# Fitting a minibinder to a TetR/AcrR family regulator

This site poses a problem of mixed chemistry. Its helices present aromatic and aliphatic surface among charged side chains, many of them arginines, so a binder must cover greasy patches while accommodating the polar groups beside them. The target is a TetR/AcrR family transcriptional regulator from Mycobacteriales, and the binder has 73 residues.

Target sequence: MGARDRPSVPTRSDRDRILDAAEVCLLERGIGKTTMAEVAAAAGVSRAWLYRLYQDKVSLFGAVMVRIDSVHWQSEGVRVRAATTLVDTIVESVLLARQMQQRPLIVKLRESEPAAFSQVAEIGMQHFIPWLSATWRGYLVAAQRRGEVSPEISLDLASEWVARIVLSMCTVPSRVVDTDDRDSMRPFVNQFLLHGLHAPTTAAESEKANASTG

Starting binder: DPYFSKDFLAYLEVLIKLNYKDVNKFQKLINKFKAAESKEAREKYLKKMAKFLKEQGFSKEEIEAVIKFFRKL

Here is the predicted structure of the unmutated complex.
Amino acid sequence: MGARDRPSVPTRSDRDRILDAAEVCLLERGIGKTTMAEVAAAAGVSRAWLYRLYQDKVSLFGAVMVRIDSVHWQSEGVRVRAATTLVDTIVESVLLARQMQQRPLIVKLRESEPAAFSQVAEIGMQHFIPWLSATWRGYLVAAQRRGEVSPEISLDLASEWVARIVLSMCTVPSRVVDTDDRDSMRPFVNQFLLHGLHAPTTAAESEKANASTG
Amino acid sequence: DPYFSKDFLAYLEVLIKLNYKDVNKFQKLINKFKAAESKEAREKYLKKMAKFLKEQGFSKEEIEAVIKFFRKL
Repeated sequence: MGARDRPSVPTRSDRDRILDAAEVCLLERGIGKTTMAEVAAAAGVSRAWLYRLYQDKVSLFGAVMVRIDSVHWQSEGVRVRAATTLVDTIVESVLLARQMQQRPLIVKLRESEPAAFSQVAEIGMQHFIPWLSATWRGYLVAAQRRGEVSPEISLDLASEWVARIVLSMCTVPSRVVDTDDRDSMRPFVNQFLLHGLHAPTTAAESEKANASTG
Repeated sequence: DPYFSKDFLAYLEVLIKLNYKDVNKFQKLINKFKAAESKEAREKYLKKMAKFLKEQGFSKEEIEAVIKFFRKL
């Protein structure tokens, strides 16, 4: 190796620069007062290129919110990654997502710009479902390898189901469980994930039940 | 584990960087890839996915990592 090559600062893509600039604008001016022209100027890209990548301000800030959430998961998600059961993976995921909803920026936007925030959040949810589903597919594959999930269950369907449950629990307050407390969440998640309202569904369980009556 | 690999993380980064309409369009290509019943159909949709990402301005390295992830599924 010649003179030890230090890695140069990684080259930022146009999308990275745009999202960085948009996030700064969001923090400084909020949603309503930020214009696409200001973001393009701050990112050092043309307005035409910005509109090619993000068709309007709502779409742009939706992507910013998804990125903020992904960074939150990466930096604060140690307990999710360390969880050794599917139930605990779900519980820690809800707690992490609840923590995100309580961050000062989110609280401020919801309070000061509720209509604009609602539009951005709606677009963000459309963005979130594919991302959350992909993330949850990984956790469900691991759970299946541990024997916690039947090999007959569609992991695509299960991952979207779980992603939607996590999203629901982080955004709408529960009337029956403290979604900010893991000891309250664990029995709730366990009961409905494994022992919920579903009738016995396995052929073996149905055959066993019939045999004991016959 | 493919779902904890560098290639999977590259796929997640692409999802973050796309706008919502492009995420949905990309997801439809993924669904067609997953539904493909032949090696030829799977390769067809992998090529369409790569072309889509190239049109969205992703680097060759990013695209190759994403395609590698899906090829292992």

Every structure and outcome here is computed, and no affinity has been measured. Each mutant is made from, and compared with, the best design so far, called the incumbent.

## Helix 2 and the approach to it

With Y20->R + K34->M, predicted binding moves sharply downward. In the starting binder, Y20 lies against target I123, Q126 and H127, while K34 pairs with target D156, close to the like charge of R137. Losing either the ring or the salt bridge could be costly, but the mutant cannot be placed reliably.

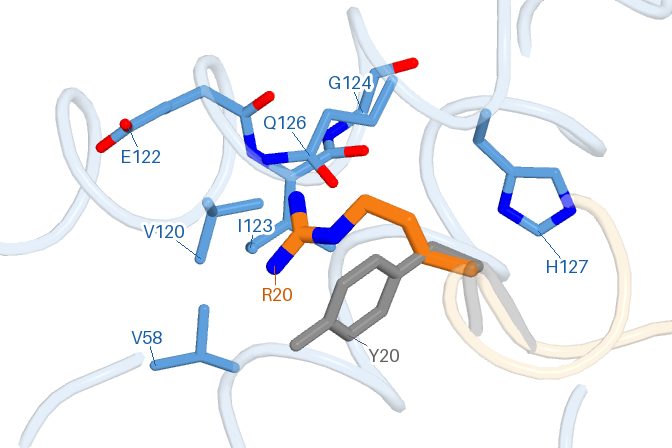
Y20->R is overlaid on the earlier pose near target I123, Q126 and H127, with the old side chain gray, the new one orange and target residues blue. Only one of the repeated predictions is pictured each time, with dashes for its possible hydrogen bonds; the text goes by what most predictions agree on, which may be fewer bonds.

Computationally, the binder carrying K17->R + L18->F compares unfavorably with the incumbent. Binder K17 forms a salt bridge with target D16, and the backbone of L18 hydrogen-bonds to target H127. Both replacements are bulkier, but an uncertain pose leaves the cause open.

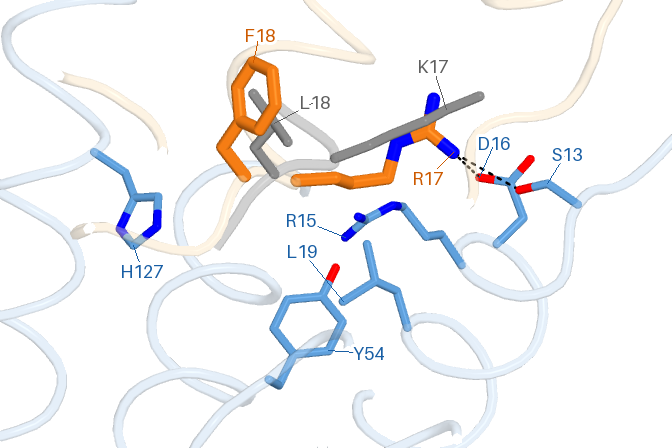
K17->R + L18->F is shown near target R15, D16 and H127.

L18->I alone is also judged worse in predicted binding, again without a dependable pose. Isoleucine branches closer to the backbone than leucine does, which might disturb the loop that reaches target H127.

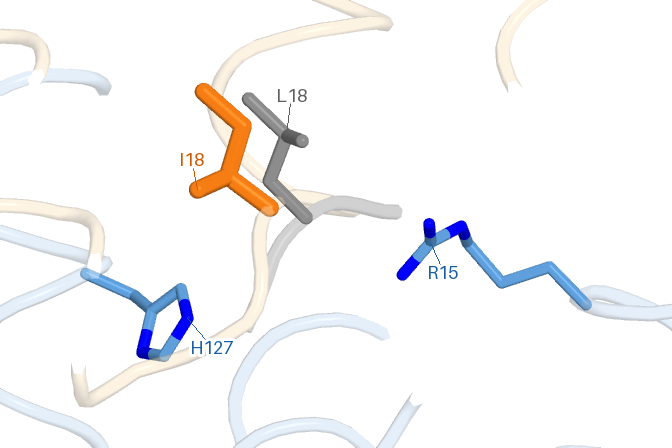
L18->I is shown with target R15 and H127.

## The N-terminal loop and helix 1

Modelled binding rises steeply after F4->H, and this mutant becomes the incumbent. Binder F4 rests on target G138 and Y139, whereas the more polar histidine makes no lasting contact. The contacts do not explain the gain.

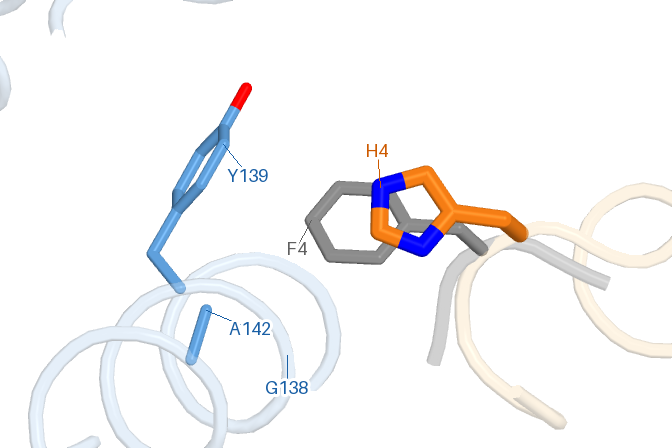
F4->H is shown near target G138, Y139 and A142.

The binder carrying L12->V + Q56->E is predicted to bind far more weakly. Shortening binder L12 nearly removes its packing on target W131, and binder Y20 stops packing on target H127. E56 gains salt bridges to target R15 and R52, which suggests that added charge pairing does not make up for lost packing, although neither mutation is tested alone.

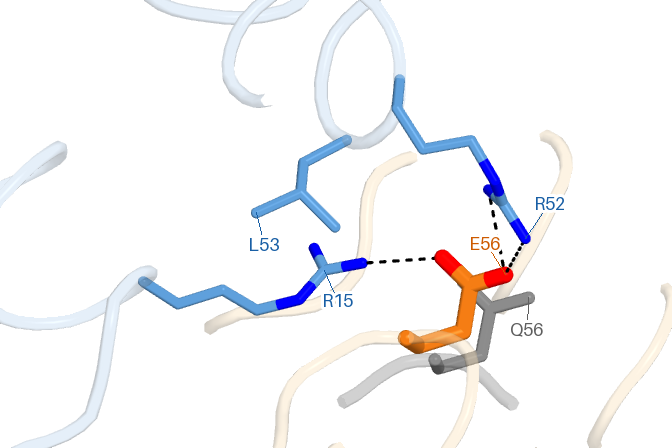
Q56->E is shown with target R15, R52 and L53.

E13->D + K17->Y + Q27->M is judged a better binder in the calculation and is carried forward. Binder Y17 trades lysine's salt bridge for a hydrogen bond to target D16 and spreads across target R12, R15, L19 and R67; arginine's long, flat-ended side chain is a good surface for a ring. Binder D13 and E62 now pair with target R12, and M27 settles on target P130. The credit belongs to the set.

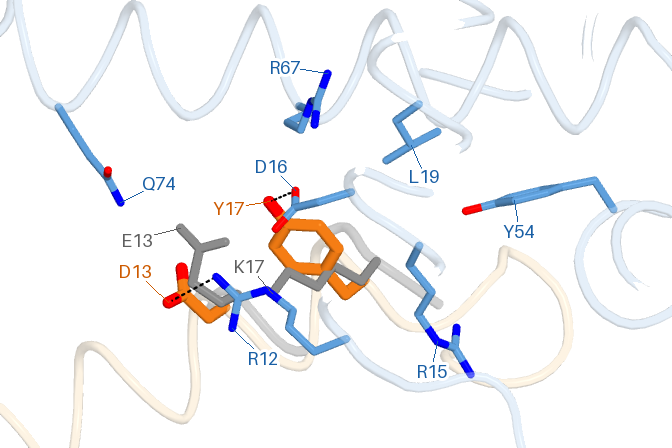
K17->Y and E13->D are shown among target R12, R15, D16, L19 and R67.

Predicted binding moves upward with L9->Q + I16->V, giving a new incumbent. Binder L9 has no stable partner, but glutamine's amide hydrogen-bonds to target Q74. The smaller V16 keeps target V66 and R67 while releasing S70, F128 and W131. The new polar contact may help, though the smaller side chain might also fit better.

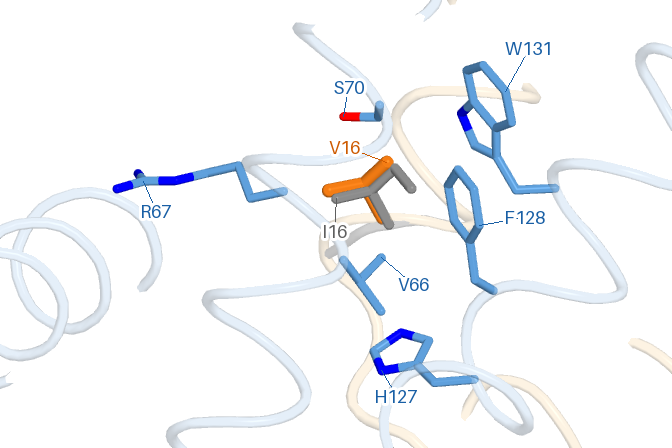
I16->V is shown beside target V66, R67, S70 and W131.

## The loops and neighboring helices

In the model, L18->Q + F58->L binds less well than the incumbent. Binder Q18 keeps the backbone bond to target H127 and adds a hydrogen bond to target R15, while position 58 loses a marginal contact with target R12. Perhaps the leucine and phenylalanine matter more for shaping the binder than for touching the target.

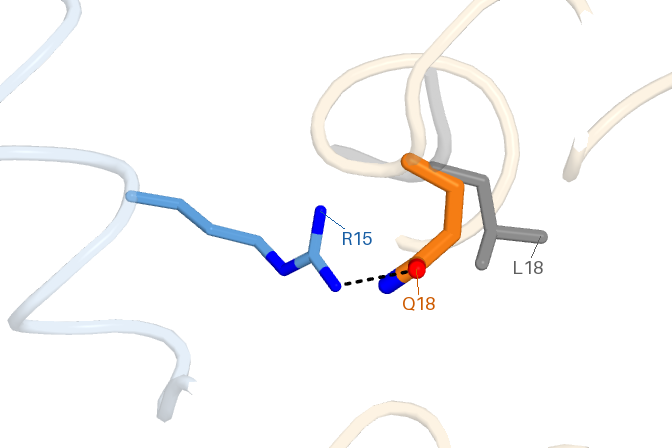
L18->Q is shown beside target R15.

L12->S + N19->Q is judged far worse in computed binding. Binder S12 hydrogen-bonds to target W131 in place of packing on it, and binder Q9 loses target Q74. Q19 preserves asparagine's contacts with target L53 and Y54 and also reaches the backbone of target Q55. Suspicion therefore falls on position 12, where serine offers little surface to a large ring.

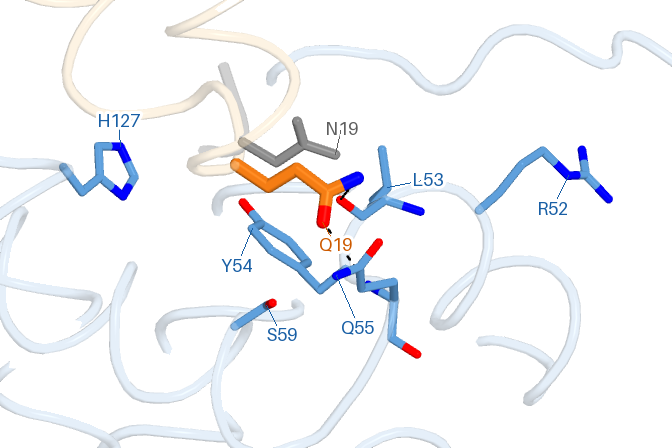
N19->Q is shown near target L53, Y54 and Q55.

After V23->T + G57->N, predicted binding moves neither up nor down, so the incumbent stays. Binder T23, similar in shape to valine, keeps target P130 and hydrogen-bonds to target H127. N57 turns a glancing approach into contact with target V9 and T11. These polar gains may merely repay the cost of displacing water.

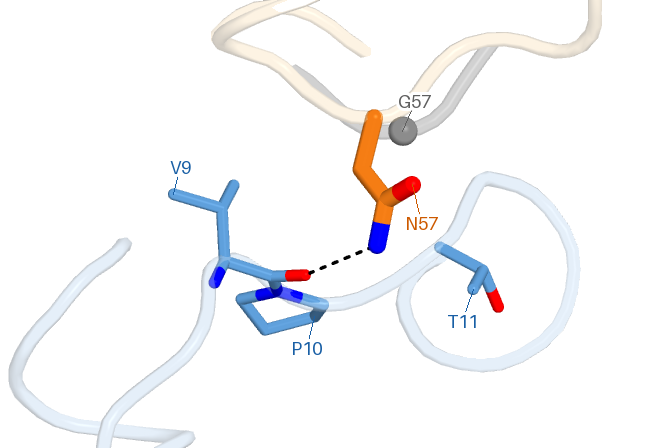
G57->N is shown with target V9, P10 and T11.

Computationally, the Y3->N mutant binds comparably to the incumbent and is not kept. Binder Y3 hydrogen-bonds to target R137 and covers R137 and G138; asparagine instead bonds to the backbone of target T135. This edge seems to accept either arrangement.

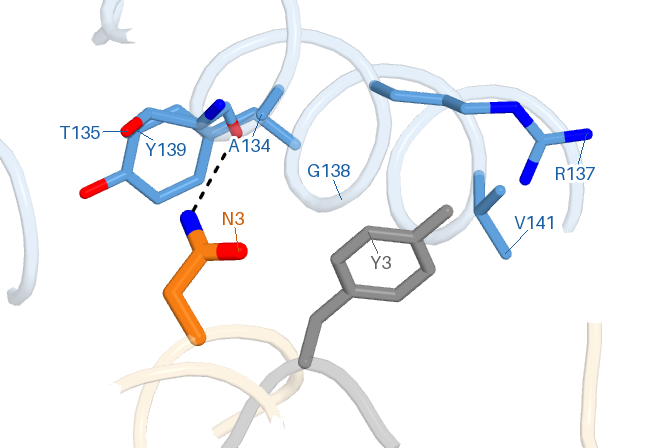
Y3->N is shown near target T135, R137 and G138.

L18->D + Y20->E is predicted to be a much poorer binder. D18 retains the backbone bond to target H127, but E20 gives up tyrosine's packing and its hydrogen bond to target Q126. Binder L15 also loses its backbone bond to target H127. This patch apparently suits a ring better than added carboxylates.

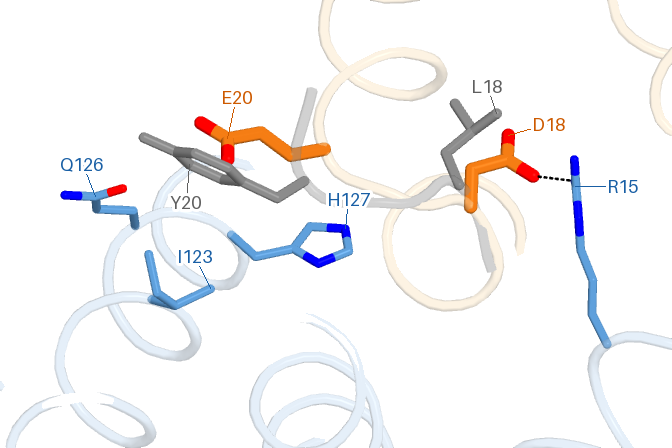
L18->D + Y20->E is shown with target R15, I123, Q126 and H127.

Modelled binding drops steeply with Y17->L + A substitution at the next residue, L18->A. Binder L17 holds none of tyrosine's contacts around target R15 and D16, and A18 only grazes target R15 and H127. Leucine probably lacks the reach and polar tip that position 17 uses, though the alanine may share the blame.

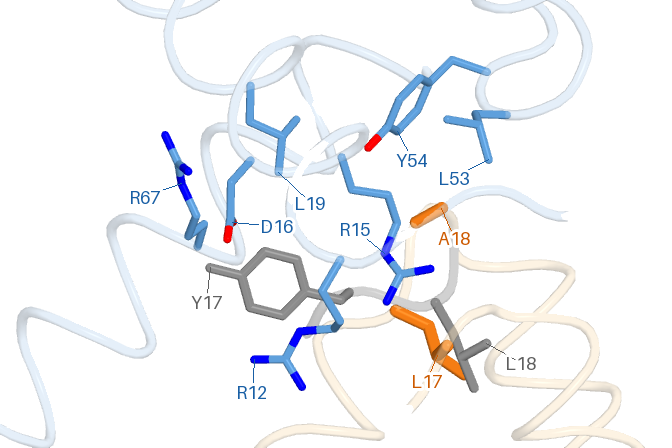
Y17->L + L18->A is shown near target R12, R15, D16 and R67.

The E55->T mutant has about the same computed binding as the incumbent, which stays. Either side chain, in the binder's helix 3, only brushes target V9, so removing the charge has little interface to alter.

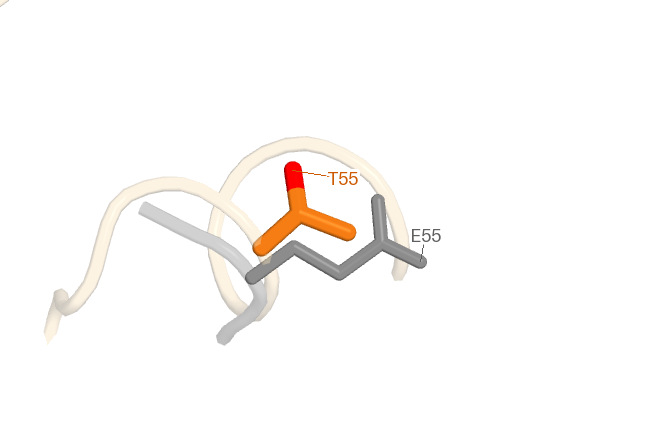
E55->T is shown with no target residue close enough to draw.

## Helix 1 and its flanks

F8->Y + Q9->D is judged worse in predicted binding. Binder Y8 still packs on target A134 and adds hydrogen bonds to the backbone of A134 and T135. The shorter, charged D9 loses target Q74, a plausible cause that this pairing cannot isolate.

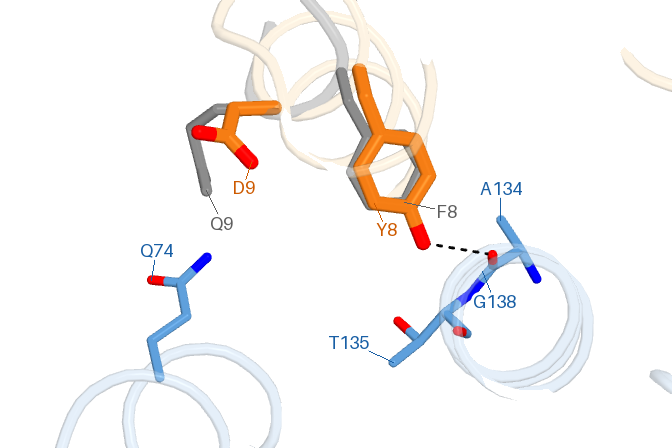
F8->Y + Q9->D is shown with target Q74, A134 and T135.

With D13->E + Y17->K, which restores the starting residues, predicted binding moves downward. Binder K17 regains its salt bridge to target D16 but covers less surface, and neither E13 nor E62 of the binder pairs with target R12. D13 and Y17 thus help as a pair, even with M27 held constant.

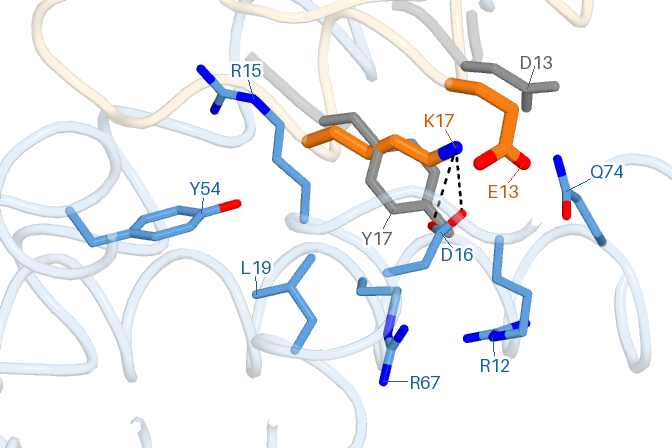
D13->E + Y17->K is shown near target R12, R15 and D16.

Computationally, P2->I + I30->V compares favorably with the incumbent and replaces it. Neither binder position holds a contact before or after, although binder V23 gains packing on target H127. The effect is presumably indirect.

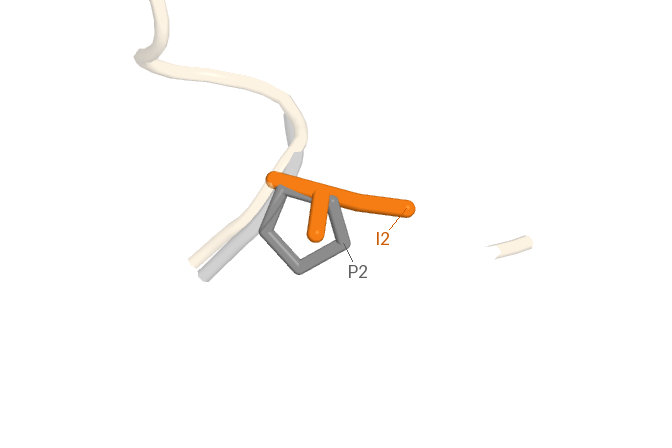
P2->I is shown with no target residue close enough to draw.

## The interface as a whole

The best design carries P2->I + F4->H + L9->Q + E13->D + I16->V + K17->Y + Q27->M + I30->V. It has a confidently modelled interface and is predicted to bind far better than the starting binder.

Final binder: DIYHSKDFQAYLDVLVYLNYKDVNKFMKLVNKFKAAESKEAREKYLKKMAKFLKEQGFSKEEIEAVIKFFRKL

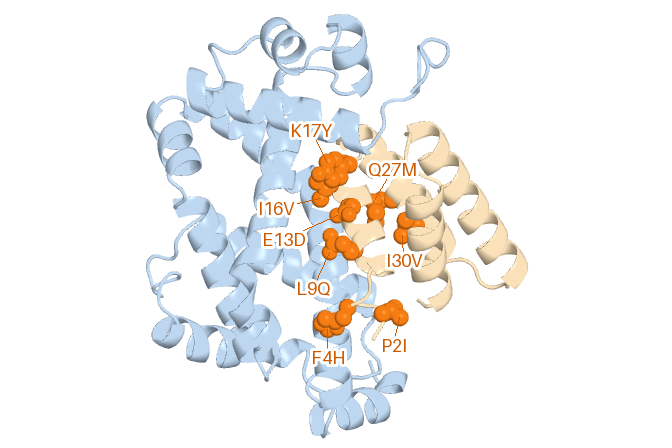
The final complex has the target in pale blue, the binder in pale orange and side chains that differ from the start as orange spheres.

The predictions favor a hydrophobic center, with binder L12 and L15 on target W131, a compact V16 against target V66 and R67, and Y20 across target I123, Q126 and H127. Beside it, they favor tyrosine at binder position 17 together with aspartate at 13, engaging target R12, R15 and D16. A neutral amide at binder position 9 suits target Q74. Leucine is preferred at binder position 18 and histidine over phenylalanine at 4, for reasons the contacts leave unclear, while positions 3 and 55 tolerate the changes tried.

The mutants predicted to fare worst shrink binder L12, put a charge in place of Y20, or trim Y17 and L18, always as paired mutations. The predictions favor avoiding those changes, and keeping close packing rather than trading it for an extra hydrogen bond or salt bridge.